# Nanobody mutations against the death-on-curing protein

Target, the death-on-curing protein from Ancylobacter: MSEPRWISADFVIELNRRLVEISGEPFLLRDEGLLESALAVPQNRWHYDQVQDLPLLGLGLAIAIGKNHPFGQGNKRTAWAAMLAFFAVNRLALLDEDAVAHADMFIAVVTGELPAENLLAAMTIREE

Starting nanobody binder, numbered sequentially along the chain: EVQLVESGGGLVQAGGSLRLSCVASGINARADFMAWYRQPPGNERDWVATILDSYIQYADSVKGRFTVSRDNAKNTLYLQMNSLEPEDTATYYCWDYLRQIWGQGTLVTVSS

Backbone model:
Amino acid sequence: MSEPRWISADFVIELNRRLVEISGEPFLLRDEGLLESALAVPQNRWHYDQVQDLPLLGLGLAIAIGKNHPFGQGNKRTAWAAMLAFFAVNRLALLDEDAVAHADMFIAVVTGELPAENLLAAMTIREE
Amino acid sequence: EVQLVESGGGLVQAGGSLRLSCVASGINARADFMAWYRQPPGNERDWVATILDSYIQYADSVKGRFTVSRDNAKNTLYLQMNSLEPEDTATYYCWDYLRQIWGQGTLVTVSS
Repeated sequence: MSEPRWISADFVIELNRRLVEISGEPFLLRDEGLLESALAVPQNRWHYDQVQDLPLLGLGLAIAIGKNHPFGQGNKRTAWAAMLAFFAVNRLALLDEDAVAHADMFIAVVTGELPAENLLAAMTIREE
Repeated sequence: EVQLVESGGGLVQAGGSLRLSCVASGINARADFMAWYRQPPGNERDWVATILDSYIQYADSVKGRFTVSRDNAKNTLYLQMNSLEPEDTATYYCWDYLRQIWGQGTLVTVSS
């Protein structure tokens, strides 16, 4: 059982920088510790809780970034992009997606209005 | 607003080659975090390759035959397809991880 490839803080910071540039929003990393804490969540679950479900680990990463809110702008967009990148570097593909429905469900998950399991079930993820 | 425009598709005989382009246009357009997908006729969309800044990964079915490259000055992603097989027949799409948008697609037909 090989350890997943993890997304680095520098990579996520660059994702956010590019995302806010696209929208014309200022770049601000409010708290690097909040970002590092969010990145540790799926790693700790893999290491200490024996969670090996890559879709679940990736969604956990997105939820942690979205909740920790480490950036000034674009936290939810960055969280989702980081999850997709985590899937890609671990040879997973999100095949069948309704971008609007997923975005709405993800917001609801971050605010606590929707269980994470419901969003995970709505995602069609294939191992390559 | 950013658009993704694929080009370079066409009809080619088995064993041949094609190079596809995906141009990211618009204000602040970038091709840094991108992927290629394809959709064979009557089938679901399949992942082909991903480029995340300097990291590149390929689907096993195309590894060794397809090569992704990027021209940052032109905001263009390329897919070089060699040793084409009839099974490679599909509409090829580029995907932008940051904007979460698809291109319009370009059709590749590989005849036997």

All structures and outcomes here were computed, and none was measured.

## Ala29→Asp

The binder's Ala29, in CDR1, had no steady contact with the target. The mutant was predicted to bind much more weakly than the starting design and was dropped. It had no reliable pose, and the contacts did not explain why.

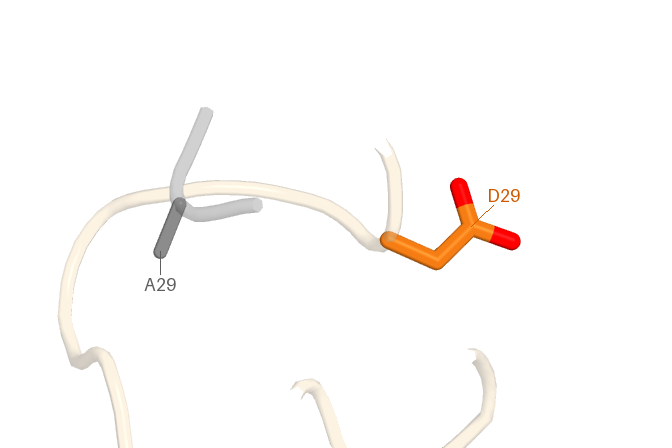
Ala29→Asp on the earlier pose, old side chain gray and new orange, with no target residue (blue in close-ups) near enough to draw. Here and below, any dashes link polar atoms that lie close in one sampled model; a bond that most other predictions lack is treated as absent in the text.

## Arg30→Lys

Arg30 in CDR1 formed a salt bridge with target Glu21 and rested against the like-charged target Arg18. Predicted affinity rose, making this the best design so far. Lysine stayed against Arg18 but gave up the salt bridge, which suggested that the bridge was dispensable. The contacts offered no clear reason for the gain.

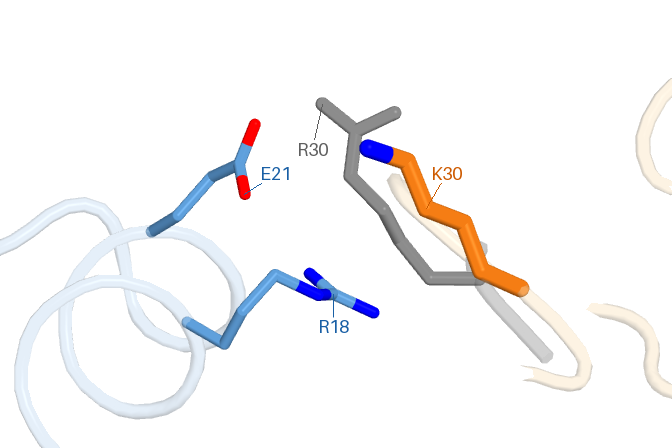
Arg30→Lys with target Arg18 and Glu21.

## Lys30→Arg + Gln100→Ser

Lys30 lay against target Arg18, while Gln100 in CDR3 grazed target Trp80, Glu97 and Ala99. Predicted binding was much weaker, so Lys30 and Gln100 stayed. Arginine restored the bridge to Glu21, serine brushed only Ala99, and binder Asn28 lost its hydrogen bond to the Glu21 backbone. Both mutations may have contributed.

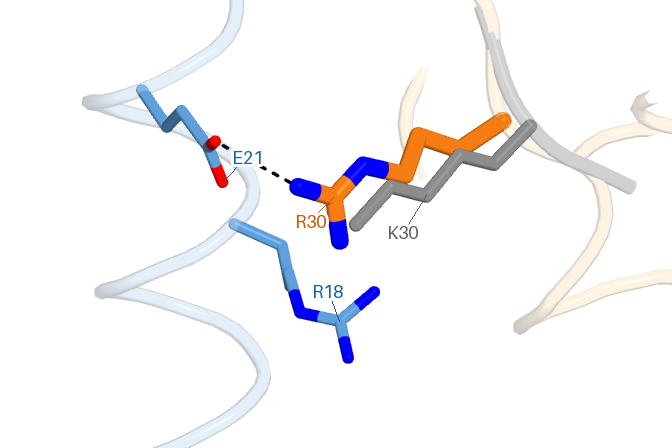
Lys30→Arg with target Arg18 and Glu21.

## Asp32→Arg + Leu52→Glu

Asp32 in CDR1 formed a salt bridge with target Arg18, and Leu52 in CDR2 contacted target Phe11 and Ala85. The predicted effect was strongly negative, and neither mutation was kept. No dependable pose emerged. Arginine may have repelled Arg18, and glutamate probably suited the nonpolar patch poorly.

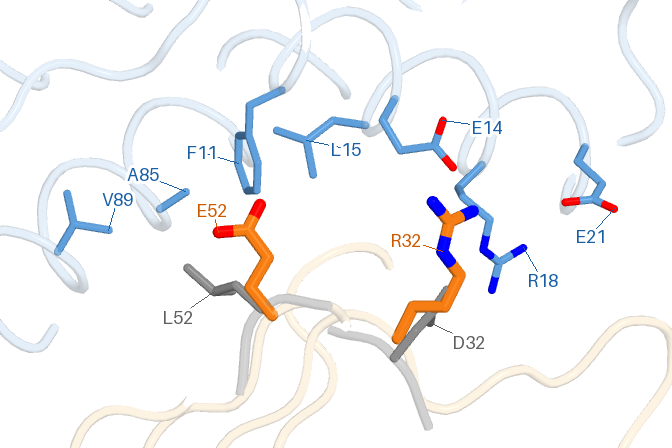
Asp32→Arg + Leu52→Glu on the earlier pose, with target Phe11, Arg18, Ala85 and neighbors.

## Tyr97→Ile

Tyr97 in CDR3 leaned on Leu84 in a target helix. Predicted affinity fell sharply, and tyrosine stayed. Isoleucine hardly reached Leu84, and the binder shifted, losing contacts that included its Asp46 salt bridge to target Arg126. The shorter, branched side chain apparently could not replace the ring.

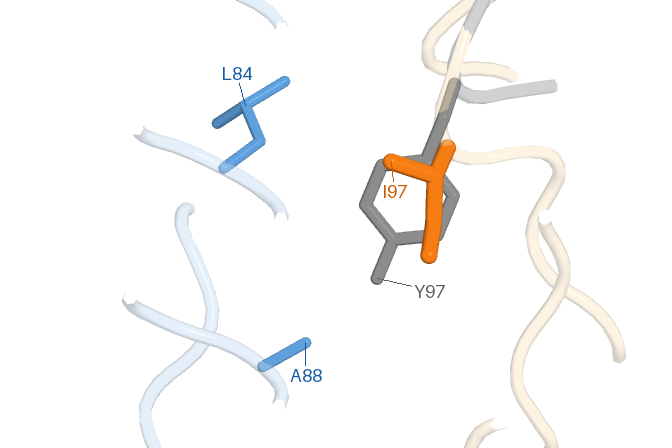
Tyr97→Ile with target Leu84 and Ala88.

## Tyr97→Val

Valine replaced the same ring beside target Leu84. This mutant was predicted to bind far more weakly and was set aside. Its placement was uncertain, but valine is smaller than isoleucine and probably fell short too.

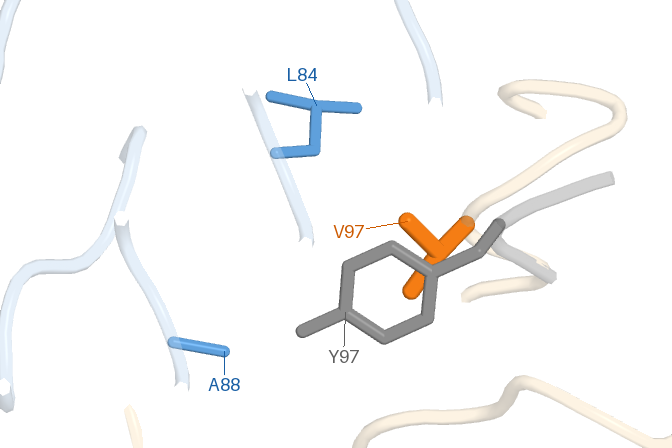
Tyr97→Val on the earlier pose, with target Leu84 and Ala88.

## Tyr97→Asn + Arg99→Asp

Tyr97 contacted target Leu84, while Arg99 in CDR3 lay against target Ile22 and near Arg18. Predicted binding was far weaker, and both mutations were discarded. The model found no convincing pose. Short polar side chains plausibly covered Leu84 and Ile22 poorly, though their effects could not be separated.

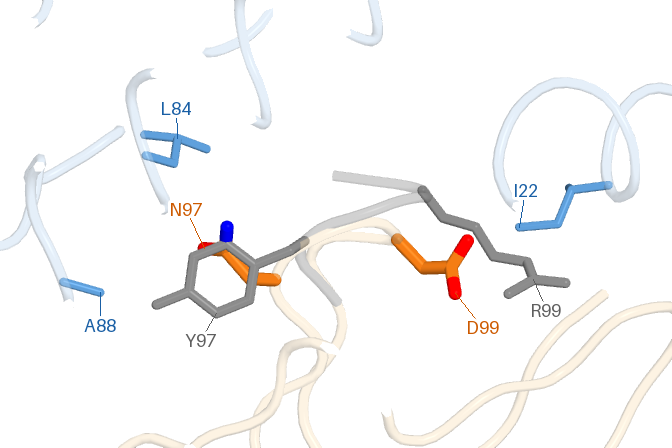
Tyr97→Asn + Arg99→Asp with target Ile22, Leu84 and Ala88.

## Asp32→Gln

Asp32 paired with the positive charge of target Arg18. With neutral glutamine, predicted affinity fell steeply, so aspartate remained. No reliable pose was found. Glutamine presumably gave up the charge pair without supplying enough in return.

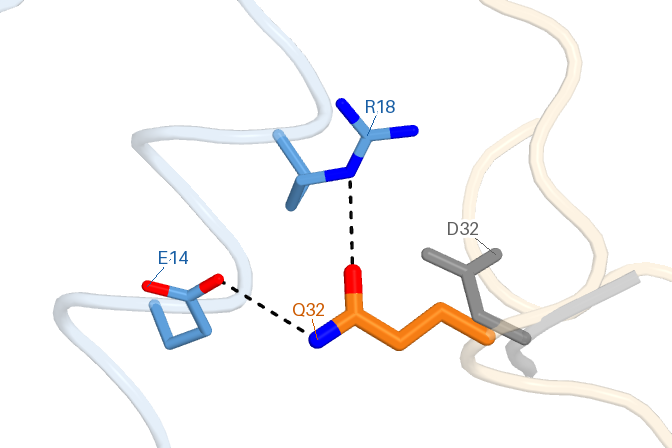
Asp32→Gln with target Glu14 and Arg18.

## Phe33→Thr + Ala59→Gln

Phe33 in CDR1 sat against target Phe11 and Leu15, and Ala59 in CDR2 only skimmed target Arg91 and Glu128. The predicted effect was heavily negative, and the pair was rejected. The mutant had no settled pose. Losing a large hydrophobic ring was a plausible cause, but neither mutation was tested alone.

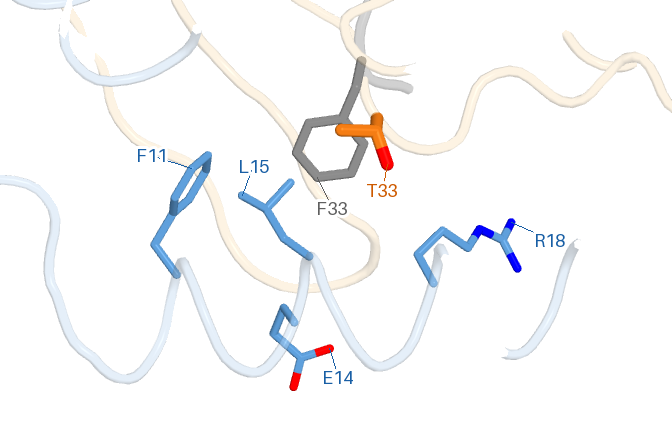
Phe33→Thr with target Phe11, Glu14, Leu15 and Arg18.

## Asp32→Leu + Leu52→Lys

Asp32 held the bridge to target Arg18, and Leu52 touched target Phe11 and Ala85. The mutant was predicted to bind much more weakly and was not kept. Its pose was unreliable. Leucine could not form the bridge, and lysine, like glutamate before it, may have put a charge on a nonpolar surface.

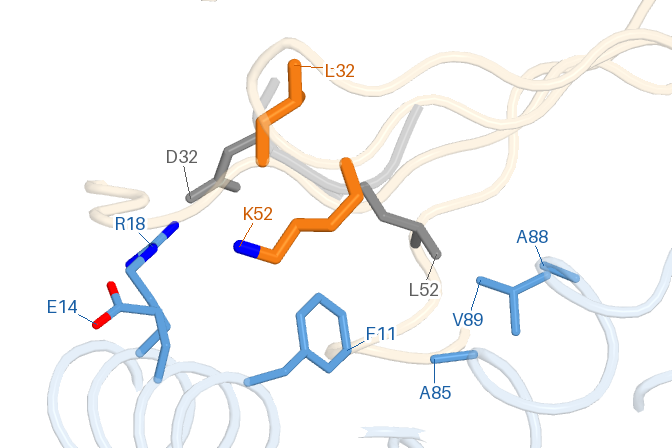
Asp32→Leu + Leu52→Lys on the earlier pose, with target Phe11, Arg18, Ala85 and neighbors.

## Tyr97→Lys

A long, flexible side chain replaced the tyrosine resting on target Leu84. Predicted affinity fell greatly, and Tyr97 was retained. No trustworthy pose resulted. Length alone seemed insufficient, perhaps because lysine lacks a broad, flat face.

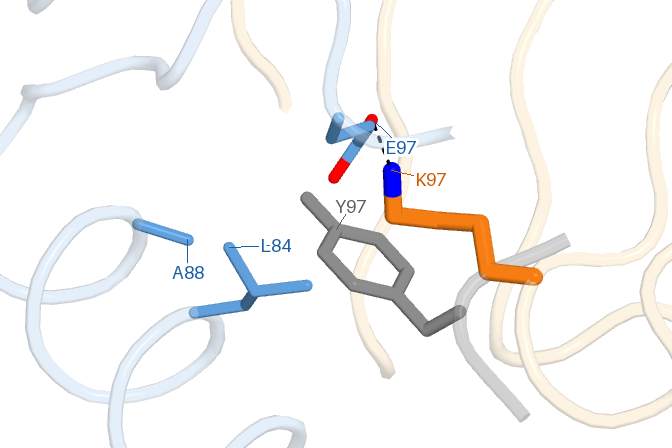
Tyr97→Lys with target Leu84, Ala88 and Glu97.

## Asp32→Tyr + Gln57→Ile

Asp32 formed its bridge with target Arg18, while Gln57 in CDR2 made only glancing contact with target Arg91. Predicted binding was much stronger, and this became the best design so far.

Tyr32 spread across target Phe11, Glu14, Leu15 and Arg18, and Ile57 settled against target Ala88 and Arg91. Binder Phe33 exchanged target Phe11 and Leu15 for Leu84 and Ala85. Broader packing probably outweighed the lost salt bridge, although neither mutation could be credited alone.

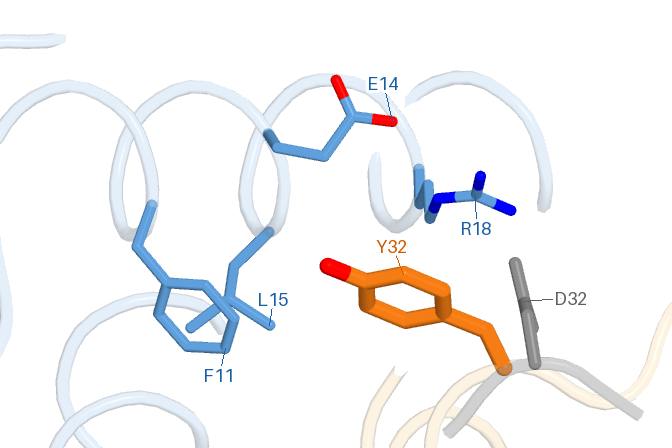
Asp32→Tyr with target Phe11, Glu14, Leu15 and Arg18.

## Lys30→Arg + Ile57→Tyr

Lys30 was near target Arg18, and Ile57 rested on target Ala88 and Arg91. The predicted effect was strongly negative, so the best design so far stood. There was no reliable pose to interpret. Arginine had already fared worse than lysine at position 30, but that did not establish the cause here.

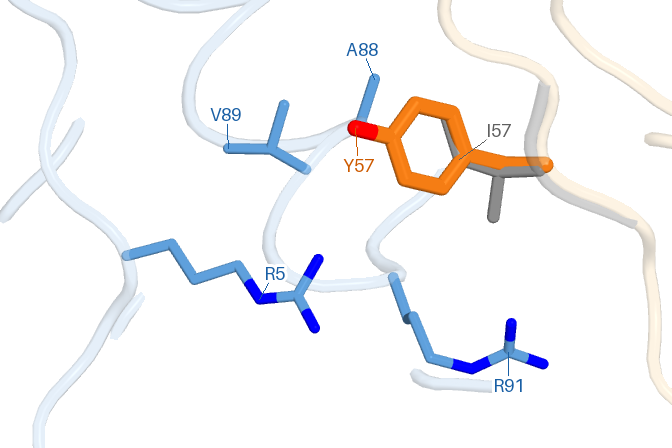
Ile57→Tyr on the earlier pose, with target Arg5, Ala88, Val89 and Arg91.

## Ile57→Tyr + Tyr58→Trp

Ile57 contacted target Ala88 and Arg91, and its CDR2 neighbor Tyr58 made a backbone hydrogen bond to that arginine. Predicted affinity fell a long way, and both mutations were dropped. The model could not place the binder with confidence. Enlarging adjacent side chains may have disturbed the backbone contact.

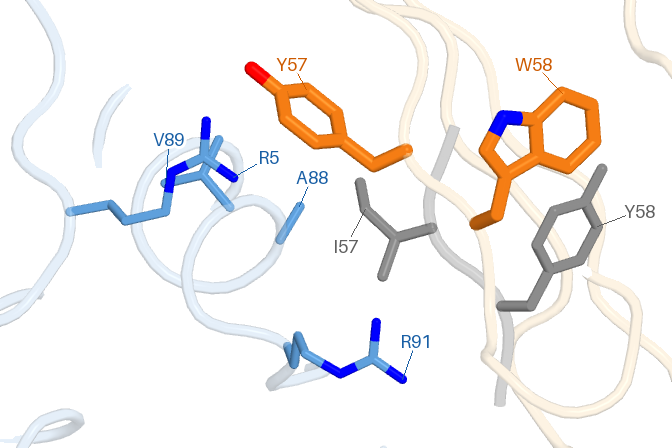
Ile57→Tyr + Tyr58→Trp with target Arg5, Ala88, Val89 and Arg91.

## Ala29→Asp + Ile57→Tyr

Ala29 had no lasting target contact, and Ile57 lay against target Ala88 and Arg91. The mutant was predicted to bind more tightly and became the best design so far.

Asp29 brushed target Arg18, and Tyr57 covered target Ala88 and Val89. Binder Asp60 gained contact with target Glu128, while binder Tyr55 lost a hydrogen bond to target Arg5. A favorable charge near Arg18 or the ring's nonpolar packing may have helped. Yet each mutation had appeared in much poorer mutants, so their effects seemed to depend on the surrounding sequence.

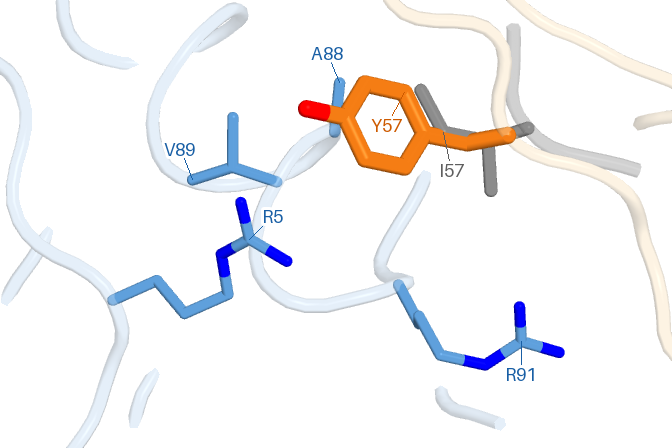
Ile57→Tyr with target Arg5, Ala88, Val89 and Arg91.

## Tyr32→Leu + Tyr97→Ser

Tyr32 now lay against target Glu14 and Arg18, and Tyr97 against target Leu84 and Glu97. Predicted binding was far weaker, and both tyrosines stayed.

Leu32 still contacted target Phe11, Glu14, Leu15 and Arg18, but Ser97 touched nothing steadily. Binder Tyr37 and Trp95 lost their hold on target Glu97, and binder Arg45 lost its salt bridge to target Asp98. Given the earlier results at position 97, serine was the likelier cause, though leucine may have contributed.

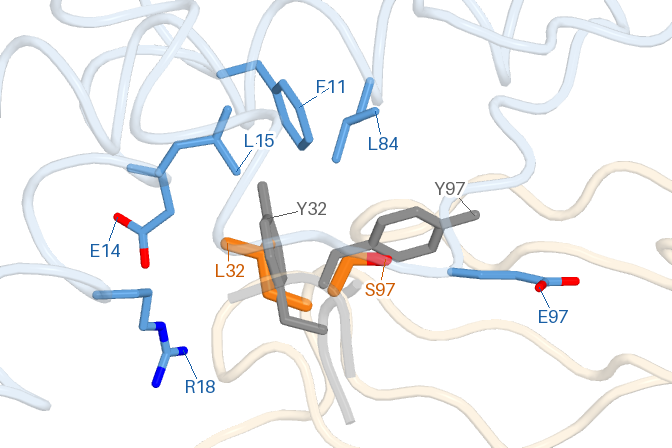
Tyr32→Leu + Tyr97→Ser with target Glu14, Arg18, Leu84, Glu97 and neighbors.

## What the predictions favored

The best design overall carried Ala29→Asp + Arg30→Lys + Asp32→Tyr + Gln57→Ile→Tyr. Its modelled interface was confident, and it was predicted to bind far more tightly than the starting design.

Final sequence: EVQLVESGGGLVQAGGSLRLSCVASGINDKAYFMAWYRQPPGNERDWVATILDSYIYYADSVKGRFTVSRDNAKNTLYLQMNSLEPEDTATYYCWDYLRQIWGQGTLVTVSS

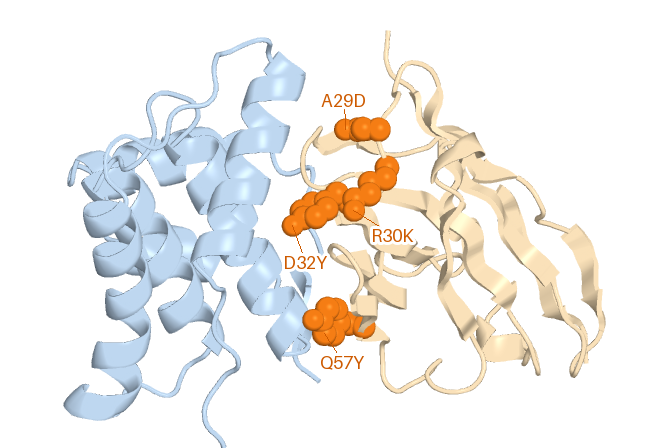
The final complex, target pale blue and binder pale orange, with side chains that differ from the start as orange spheres.

The predictions favored aromatic and hydrophobic side chains against the target's helices. Binder Tyr32 covered target Glu14 and Arg18, while binder Phe33, Leu52, Tyr57 and Tyr97 shared the patch formed by target Leu84, Ala85, Ala88 and Val89. Binder Leu98 and Arg99 met target Ile22. Lysine was preferred to arginine at binder position 30, and Asp29 and Tyr57 were favored only as a pair.

The nanobody framework supplied polar contacts, none tested by mutation: Tyr37 with target Leu94 and Glu97, Arg45 with target Asp98, Asp46 with target Arg126, and Asp60 with target Arg91.

Above all, the predictions argued against replacing binder Tyr97. They also disfavored glutamine at position 32 and, on less direct evidence from paired mutations, a charge at 52, a small side chain at 33 or tryptophan at 58.